# Mutating a nanobody against a BolA family transcriptional regulator

The target is a BolA family transcriptional regulator.

Target sequence: MTPEQLQALIRRSLPDAEVHAEDLTGTRDHWRLTVISEAFEGERLVAQHRMINEALAAQLKDNTIHALSLKTYTPARWAEAN

Starting nanobody, numbered sequentially rather than by an antibody scheme: QVQLQESGGGLVQAGGSLRLSCAASGSTSDIKYMGWYRQAPGKQREFVAISFTGRTHYAGSVKGRFTISRDNAKNTVYLQMNSLEPEDTAVYYCNVLRGFRRYWGQGTQVTVSA

The predicted pose of the binder on its target:
């Protein structure tokens, strides 16, 4: 699995998303994802993370993704924090 | 690799206007995030405005006075600054995200005299 594939899968649900994918182990199955999307506006953190887990549900179920750590931002929060 | 070049800074009297431009060159496909930050002497760099997927967000201190816009065909972002105040004096930096890598310009000086 590649960072480009992860972004494409997430963008099926969140077309505006900007996705950074860090391969934590070098094995392309332990990922830290940082996701920026306007779809997170007004959503609690748990709901934001659920949107990503749902977008990647097949890959989590079949262990294509073995571990997933998430950071989610609205564009405004990203701009002010980064 | 993305290279950024800002222009349009200068000296202006309070109440005046300036328009900043930032042209992106190099590997510019799929740039969704372009924005402006500023740094006044002795202060930390602060967010001014962003354009993300065609939507805009502003710092509270500039909302209503500044307008960010994009020309995607030229990979250029603009900052229209109206009703300028001495507190807007800073070096203004263009920023883009591409593949989640941040690229910065060298900055353009804006000086607002009383």
């Amino acid at each position: 699995m590649t960072p480009e594939q992860l972004q494409a899968l997430i963008r099926r649900s969140l077309p505006d998303a900007e996705v950074h994918a860090e391969d934590l182990t070098g094995t392309r199955d332990h990922w830290r994802l940082t996701v920026i999307s306007e779809a997170f506006e007004g959503e609690r953190l748990v709901a934001q993370h659920r949107m990503i887990n749902e977008a990647l549900a097949a890959q989590l179920k079949d262990n294509t993704i073995h571990a997933l750590s998430l950071k989610t931002y609205t564009p405004a929060r990203w701009a002010e924090a980064n | 690799q993305v290279q950024l070049q800002e222009s349009g800074g200068g000296l202006v009297q309070a109440g005046g206007s300036l328009r900043l431009s930032c042209a992106a060159s190099g590997s510019t496909s799929d740039i969704k995030y372009m924005g402006w930050y500023r740094q006044a002497p002795g202060k930390q760099r602060e967010f001014v405005a962003i354009s993300f997927t065609g939507r805009t967000h502003y710092a509270g201190s500039v909302k209503g006075r500044f307008t960010i816009s994009r020309d995607n065909a030229k990979n250029t972002v603009y900052l229209q600054m109206n009703s300028l105040e001495p507190e807007d004096t800073a070096v203004y930096y263009c920023n883009v995200l591409r593949g989640f890598r941040r690229y910065w310009g060298q900055g353009t000086q804006v000086t607002v005299s009383a």

All structures and binding effects described here are computed, not measured.

## Step 1: Phe52 to Tyr and His57 to Tyr

In the nanobody's CDR2, Phe52 packs against the target's Asp16, Glu18, Ile36 and Pro75, while His57 rests on Ala76. With tyrosine at both positions, predicted binding is stronger, and this design becomes the incumbent.

Tyr52 keeps the old contacts, reaches target Glu38 and hydrogen bonds to the backbone of Asp16 and Ile36. Tyr57 adds Pro75. Elsewhere, binder Thr53 gains a hydrogen bond to Glu38, while binder Asp30 loses its salt bridge to Arg11. Tyrosine plausibly suits this mixed surface by combining a ring with a hydroxyl, though neither mutation can take sole credit.

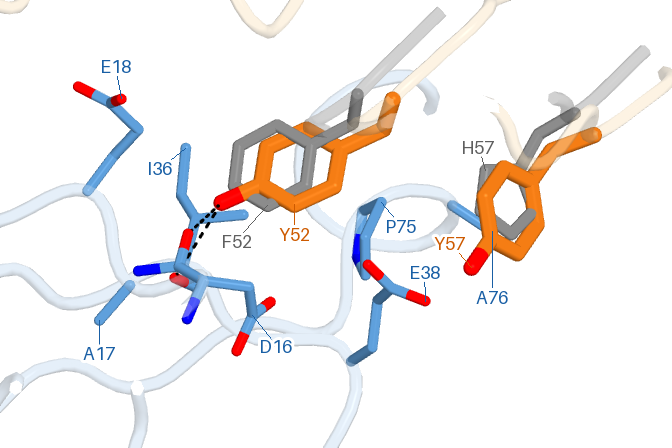
Phe52 to Tyr and His57 to Tyr, with old side chains gray, new ones orange and target residues, including Asp16, Ile36 and Pro75, blue. Dashes in these pictures mark polar contacts in a single prediction; some don't hold up in repeat predictions, and the text doesn't count them.

## Step 2: Tyr52 to Ser and Phe100 to Val

Binder Tyr52 holds the backbone bonds just described, and Phe100 in CDR3 covers the target's Glu18, Val19, His20, Thr34, Ile36 and Trp78. Predicted binding is much weaker, with no reliable docking arrangement. Shrinking both rings probably removes too much packing surface.

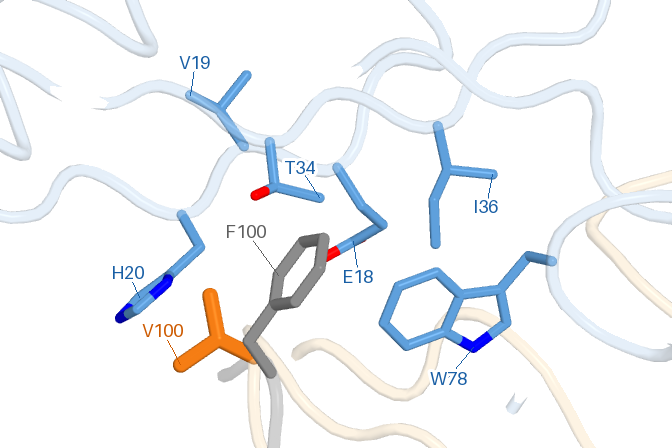
Phe100 to Val, laid onto the incumbent's pose near target His20, Ile36 and Trp78.

## Step 3: Tyr57 to Lys and Arg102 to Gln

Binder Tyr57 lies on target Pro75 and Ala76, and Arg102 in CDR3 touches Asn82. The pair sharply reduces predicted binding and leaves the nanobody's placement uncertain. A flexible, charged lysine may be a poor replacement for a ring on these small nonpolar residues.

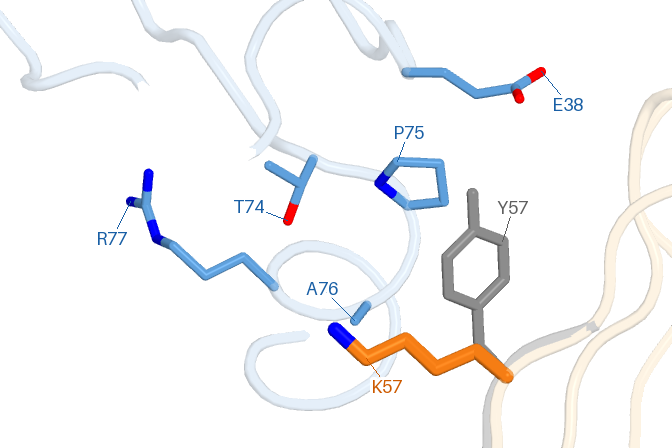
Tyr57 to Lys, overlaid on the incumbent's pose beside target Pro75 and Ala76.

## Step 4: Tyr33 to Ile and Tyr52 to Lys

Tyr33 in CDR1 contacts the target's Trp78 and Ala79, while binder Tyr52 spans the patch around Asp16 and Ile36. Predicted binding is far weaker, and no convincing complex emerges. Lysine might seem suited to the nearby acidic residues, but it probably cannot reproduce tyrosine's fit. Isoleucine's share of the loss is unknown.

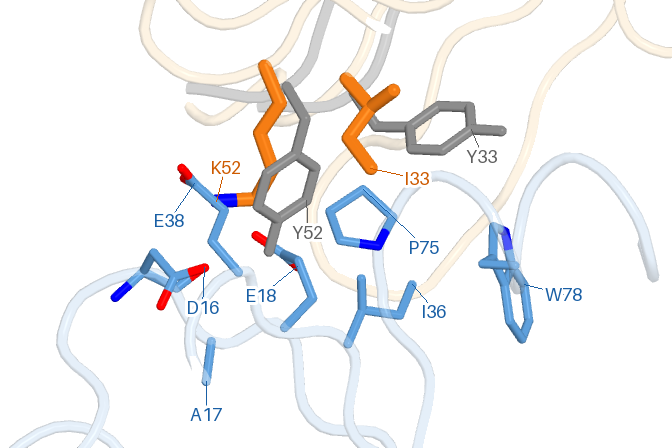
Tyr33 to Ile and Tyr52 to Lys, placed on the incumbent's pose near target Asp16, Ile36 and Trp78.

## Step 5: Leu97 to Glu

Leu97 in CDR3 packs against the target's Trp78. This mutation alone greatly reduces predicted binding, leaving no dependable pose. The likely cost is putting a negative charge, which prefers water, where a hydrophobic side chain met the indole ring.

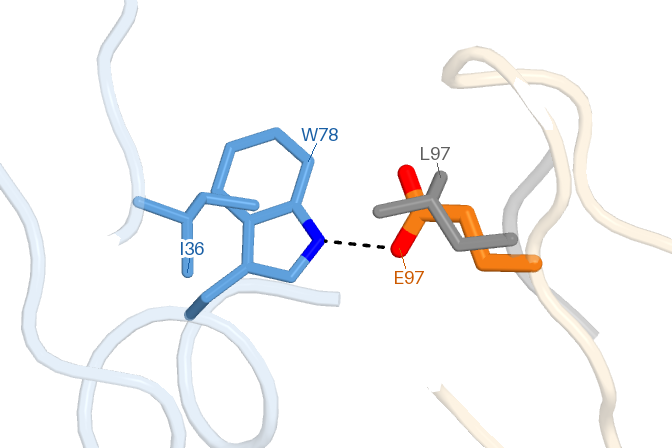
Leu97 to Glu, with target Ile36 and Trp78.

## Step 6: Phe100 to Ile

Binder Phe100 stretches from the target's strand residues to Trp78 on a helix. With isoleucine, predicted binding is much weaker.

Ile100 retains only His20 and Trp78, and new hydrogen bonds from binder Tyr57 to target Glu38 and Glu41 do not compensate. Hydrophobicity alone seems insufficient here: a short, branched side chain covers less than a flat ring.

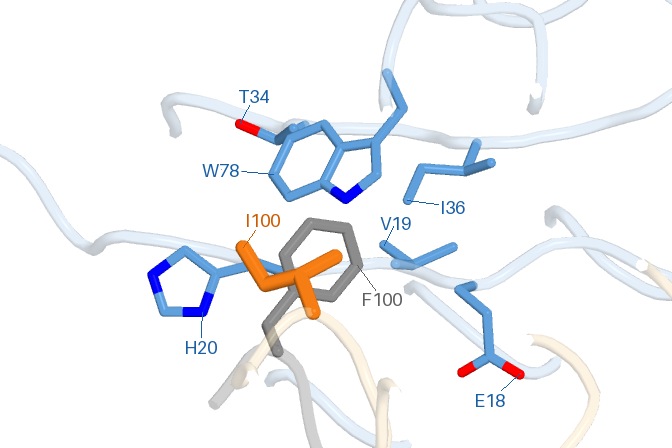
Phe100 to Ile, among target Glu18, His20, Ile36 and Trp78.

## Step 7: Tyr52 to Arg and Leu97 to Met

Binder Tyr52 bonds to the target backbone at Asp16 and Ile36, and Leu97 leans on Trp78. Predicted binding is greatly reduced, and the docking is unresolved. Methionine is a fairly conservative swap, so suspicion falls on losing the tyrosine, although the pair cannot establish that.

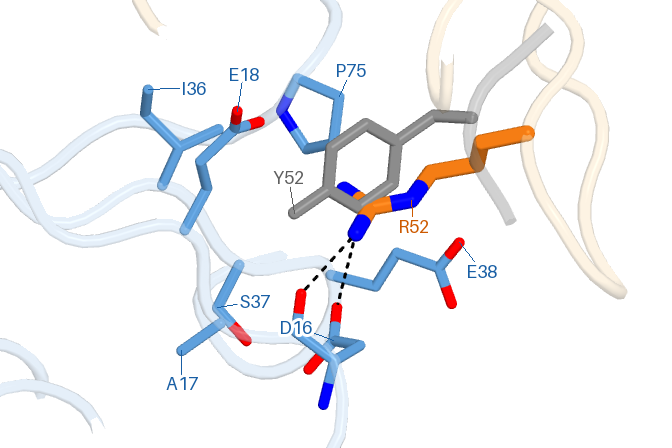
Tyr52 to Arg, near target Asp16, Glu18, Ile36 and Glu38.

## Step 8: Arg55 to Lys and Leu97 to Tyr

Arg55 in CDR2 forms a salt bridge with target Glu38, while binder Leu97 touches Trp78. The result is much weaker predicted binding.

Lys55 still touches Glu38 but moves its salt bridge to Glu41, which binder Tyr57 now also contacts. Tyr97 stays against Trp78. These contacts do not readily explain so large a loss.

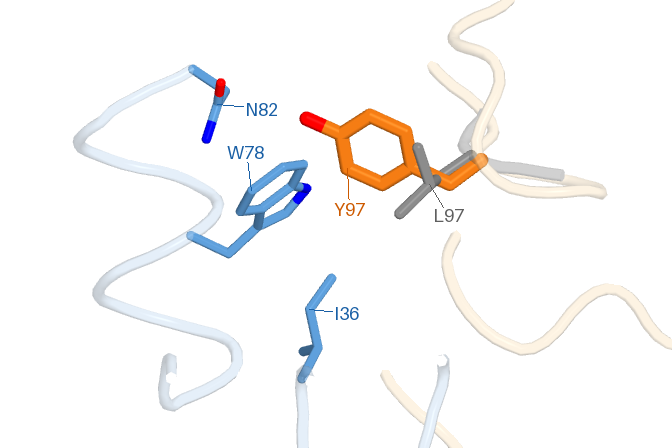
Leu97 to Tyr, with target Ile36, Trp78 and Asn82.

## Step 9: Tyr33 to Gly and Tyr57 to Pro

These binder tyrosines meet the same target region, Tyr33 at Trp78 and Ala79, and Tyr57 at Pro75 and Ala76. Predicted binding is far weaker, with no settled orientation. Glycine offers no side chain for packing, and proline may distort the nanobody's backbone.

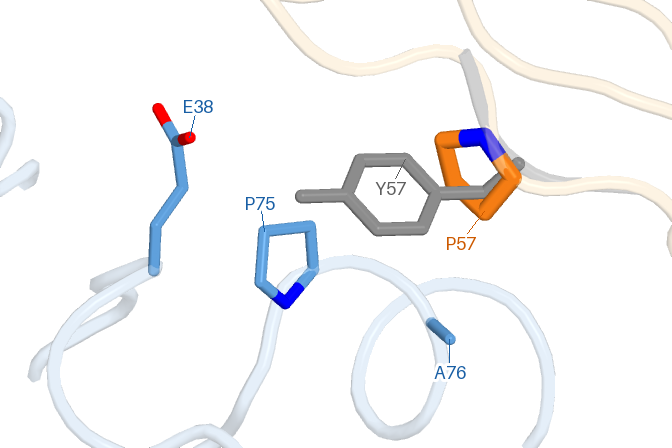
Tyr57 to Pro, laid onto the incumbent's pose by target Glu38, Pro75 and Ala76.

## Step 10: Tyr57 to Val and Phe100 to Asp

Binder Tyr57 covers target Pro75 and Ala76, and Phe100 lies across the patch containing Glu18 and Ile36. Predicted binding is sharply reduced, and the complex cannot be placed with confidence. Both rings are gone, and aspartate would probably be repelled by Glu18.

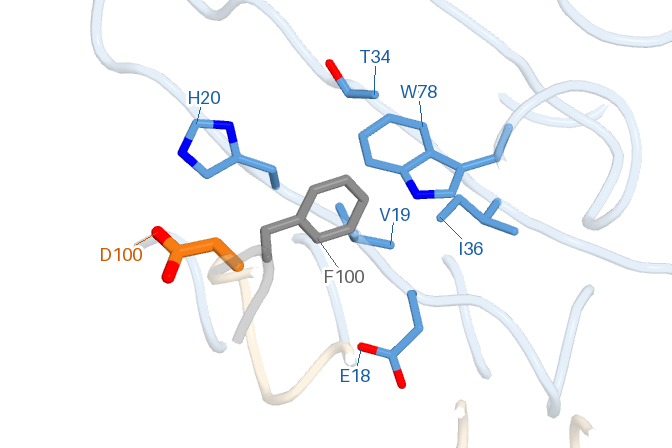
Phe100 to Asp, overlaid on the incumbent's pose near target Glu18, His20 and Ile36.

## Step 11: Tyr52 to His and Arg55 to Lys

Both binder residues touch target Glu38, and Tyr52 also bonds to the backbone of Asp16 and Ile36. Although ring character and charge are retained, predicted binding is much weaker, with no trustworthy pose. Histidine may be too short to make tyrosine's bonds, but lysine could also contribute.

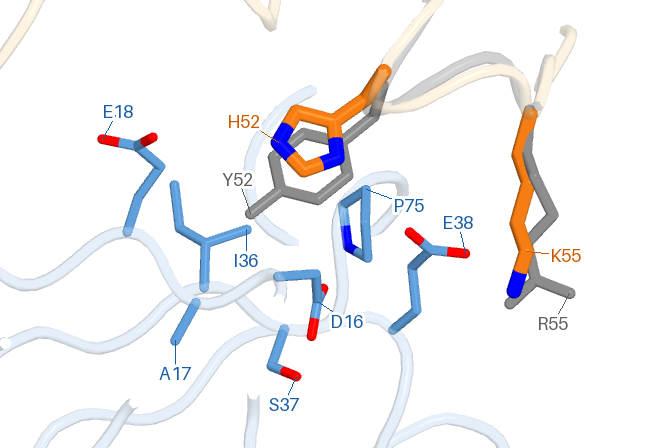
Tyr52 to His and Arg55 to Lys, placed on the incumbent's pose near target Asp16, Ile36 and Glu38.

## Step 12: Arg55 to Asn

Binder Arg55 packs against target Glu38 and pairs with its charge. Asparagine improves predicted binding, and this design is the new incumbent.

Asn55 hydrogen bonds to Glu38, and binder Tyr57 now does too. An exposed salt bridge can be worth little, and the compact amide may let both residues engage the carboxylate.

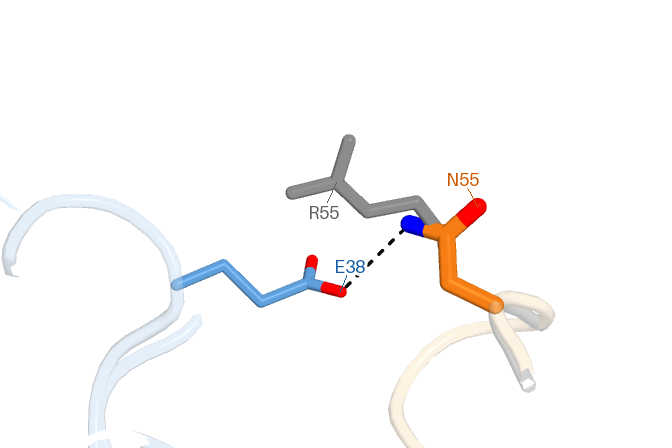
Arg55 to Asn, beside target Glu38.

## Step 13: Tyr52 to Ile and Phe100 to Met

The binder's Tyr52 and Phe100 both pack on target Glu18 and Ile36. Predicted binding is far weaker, and no clear binding mode appears. The replacements are hydrophobic, but presumably miss the rings' shape and the tyrosine's hydrogen bonds.

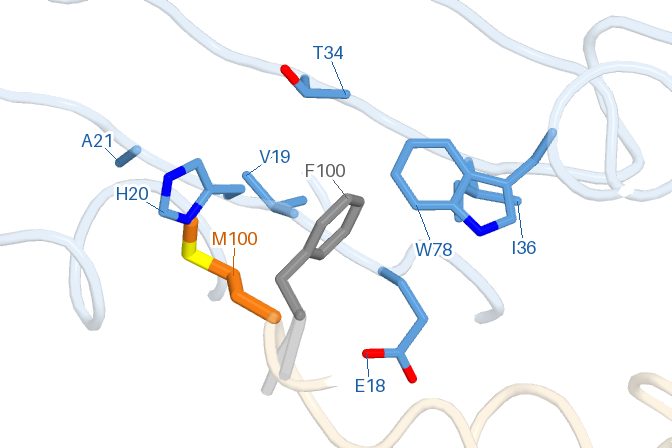
Phe100 to Met, laid onto the incumbent's pose near target His20, Ile36 and Trp78.

## Step 14: Tyr33 to Met and Arg102 to Gln

In the incumbent, binder Tyr33 packs on target Trp78, while Arg102 touches Asn82 and hydrogen bonds to its backbone. Predicted binding is stronger, so both mutations are carried forward.

Met33 reaches Ile36 and Pro75 as well as Trp78, and the nanobody's framework Tyr37 gains contact with Asn82. Gln102 only grazes the target. Flexible methionine may fill this nonpolar space better, though its effect is not isolated. Gln102's presence here also points toward Lys57 as the problem in step 3.

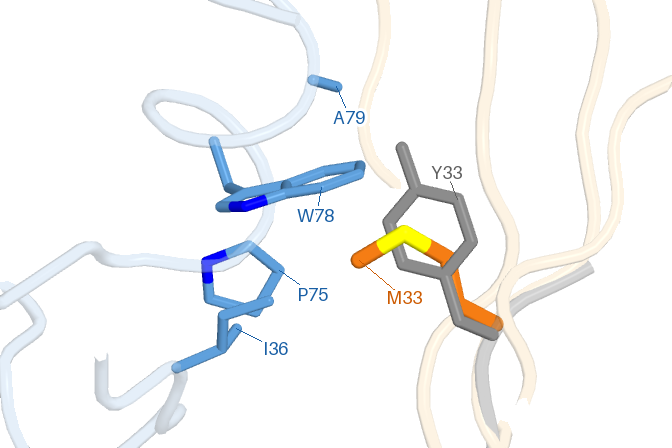
Tyr33 to Met, among target Ile36, Pro75, Trp78 and Ala79.

## Step 15: Thr53 to Tyr and Gly99 to Arg

Thr53 in CDR2 hydrogen bonds to target Glu38, while Gly99 in CDR3 has no lasting target contact. Predicted binding is essentially unchanged, and the incumbent stays.

Tyr53 gives up Glu38, bonds to Arg11 and Glu18, and packs on Asp16 and Glu18. Binder Lys32 loses its contact with Asp16, and Arg99 finds no steady partner. The gains and losses may simply cancel.

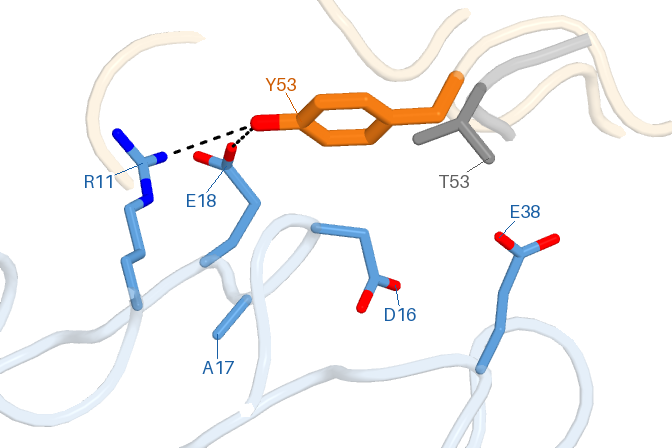
Thr53 to Tyr, with target Arg11, Asp16, Glu18 and Glu38.

## Step 16: Tyr57 to Arg and Leu97 to Gly

Binder Tyr57 now bonds to target Glu38 while covering Pro75 and Ala76, and Leu97 still meets Trp78. The mutations greatly reduce predicted binding and leave the pose in doubt. Any attraction between arginine and Glu38 is probably outweighed by the packing lost at both positions.

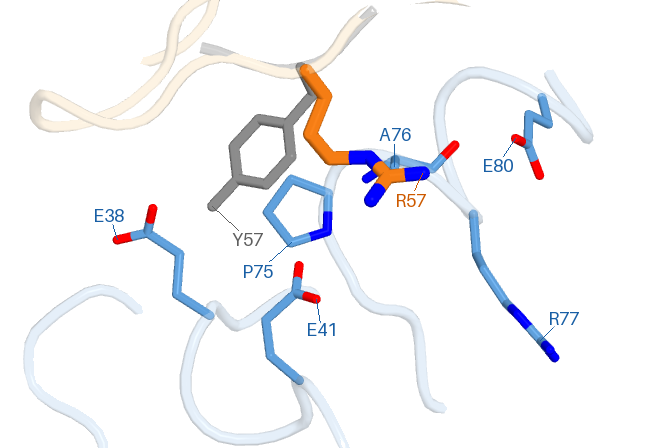
Tyr57 to Arg, overlaid on the incumbent's pose near target Glu38, Pro75 and Ala76.

## Step 17: Arg101 to Glu

Arg101 in CDR3 makes no consistent contact with the target. Reversing its charge leaves predicted binding about the same, and the mutation is not kept. Glu101 has no regular partner either, which likely explains the tolerance.

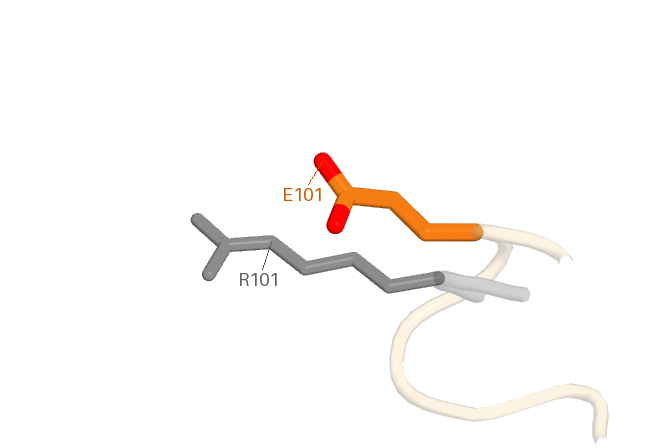
Arg101 to Glu, with no target residue close enough to draw.

## Step 18: Phe100 to Ser

Binder Phe100 still covers target Glu18, Val19, His20, Thr34, Ile36 and Trp78. With serine, predicted binding is weaker.

Ser100 packs only on His20, but hydrogen bonds to the backbone of Val19 and His20 and, through its own backbone, to Glu18. Binder Asp30 also regains its salt bridge to Arg11. These bonds may soften the loss of the ring, which would explain a milder penalty than isoleucine paid in an earlier incumbent.

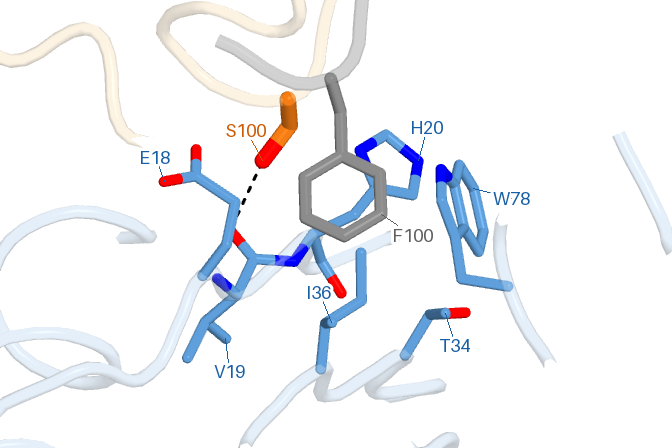
Phe100 to Ser, near target Glu18, Val19 and His20.

## Step 19: Tyr52 to Lys and Phe100 to Met

Binder Tyr52 bonds to the target backbone, and Phe100 bridges His20, Ile36 and Trp78. Predicted binding is much weaker, without a credible docked structure. Flexible chains again seem unable to stand in for these rings.

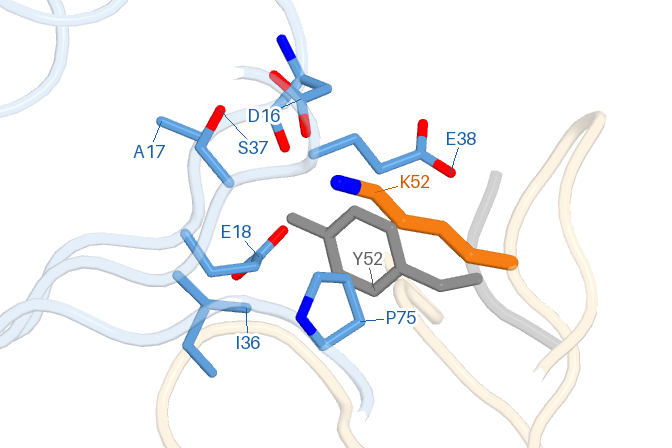
Tyr52 to Lys, placed on the incumbent's pose near target Asp16, Glu18 and Ile36.

## The final design

The best design comes from step 14 and carries Tyr33 to Met, Phe52 to Tyr, Arg55 to Asn, His57 to Tyr and Arg102 to Gln. Its predicted binding is much stronger than the starting nanobody's, although confidence in the modelled interface is only moderate.

Final sequence: QVQLQESGGGLVQAGGSLRLSCAASGSTSDIKMMGWYRQAPGKQREFVAISYTGNTYYAGSVKGRFTISRDNAKNTVYLQMNSLEPEDTAVYYCNVLRGFRQYWGQGTQVTVSA

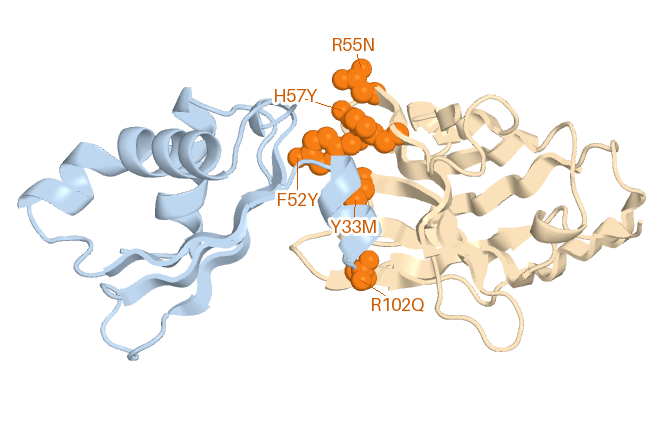
The final complex, with the target pale blue, the nanobody pale orange and the side chains that differ from the start as orange spheres.

## What this target wants

The predictions favor broad aromatic contact around the target's Glu18 and Ile36. Binder position 100 prefers phenylalanine, and position 52 suits tyrosine, whose hydroxyl can reach the target backbone. The evidence for Tyr52 comes entirely from paired mutations.

Around target Pro75, Trp78 and Ala79, they favor nonpolar packing from binder Met33, Tyr57 and Leu97, supported by the untested Tyr37, Phe47 and Ile50. Target Glu38 is well served by neutral hydrogen bonding from binder Thr53, Asn55 and Tyr57. Binder positions 99, 101 and 102 appear more forgiving.

The modelled results argue against giving up the rings at binder positions 52, 57 and 100, placing a negative charge against target Trp78, or trading good packing for positive charge just because acidic residues lie nearby.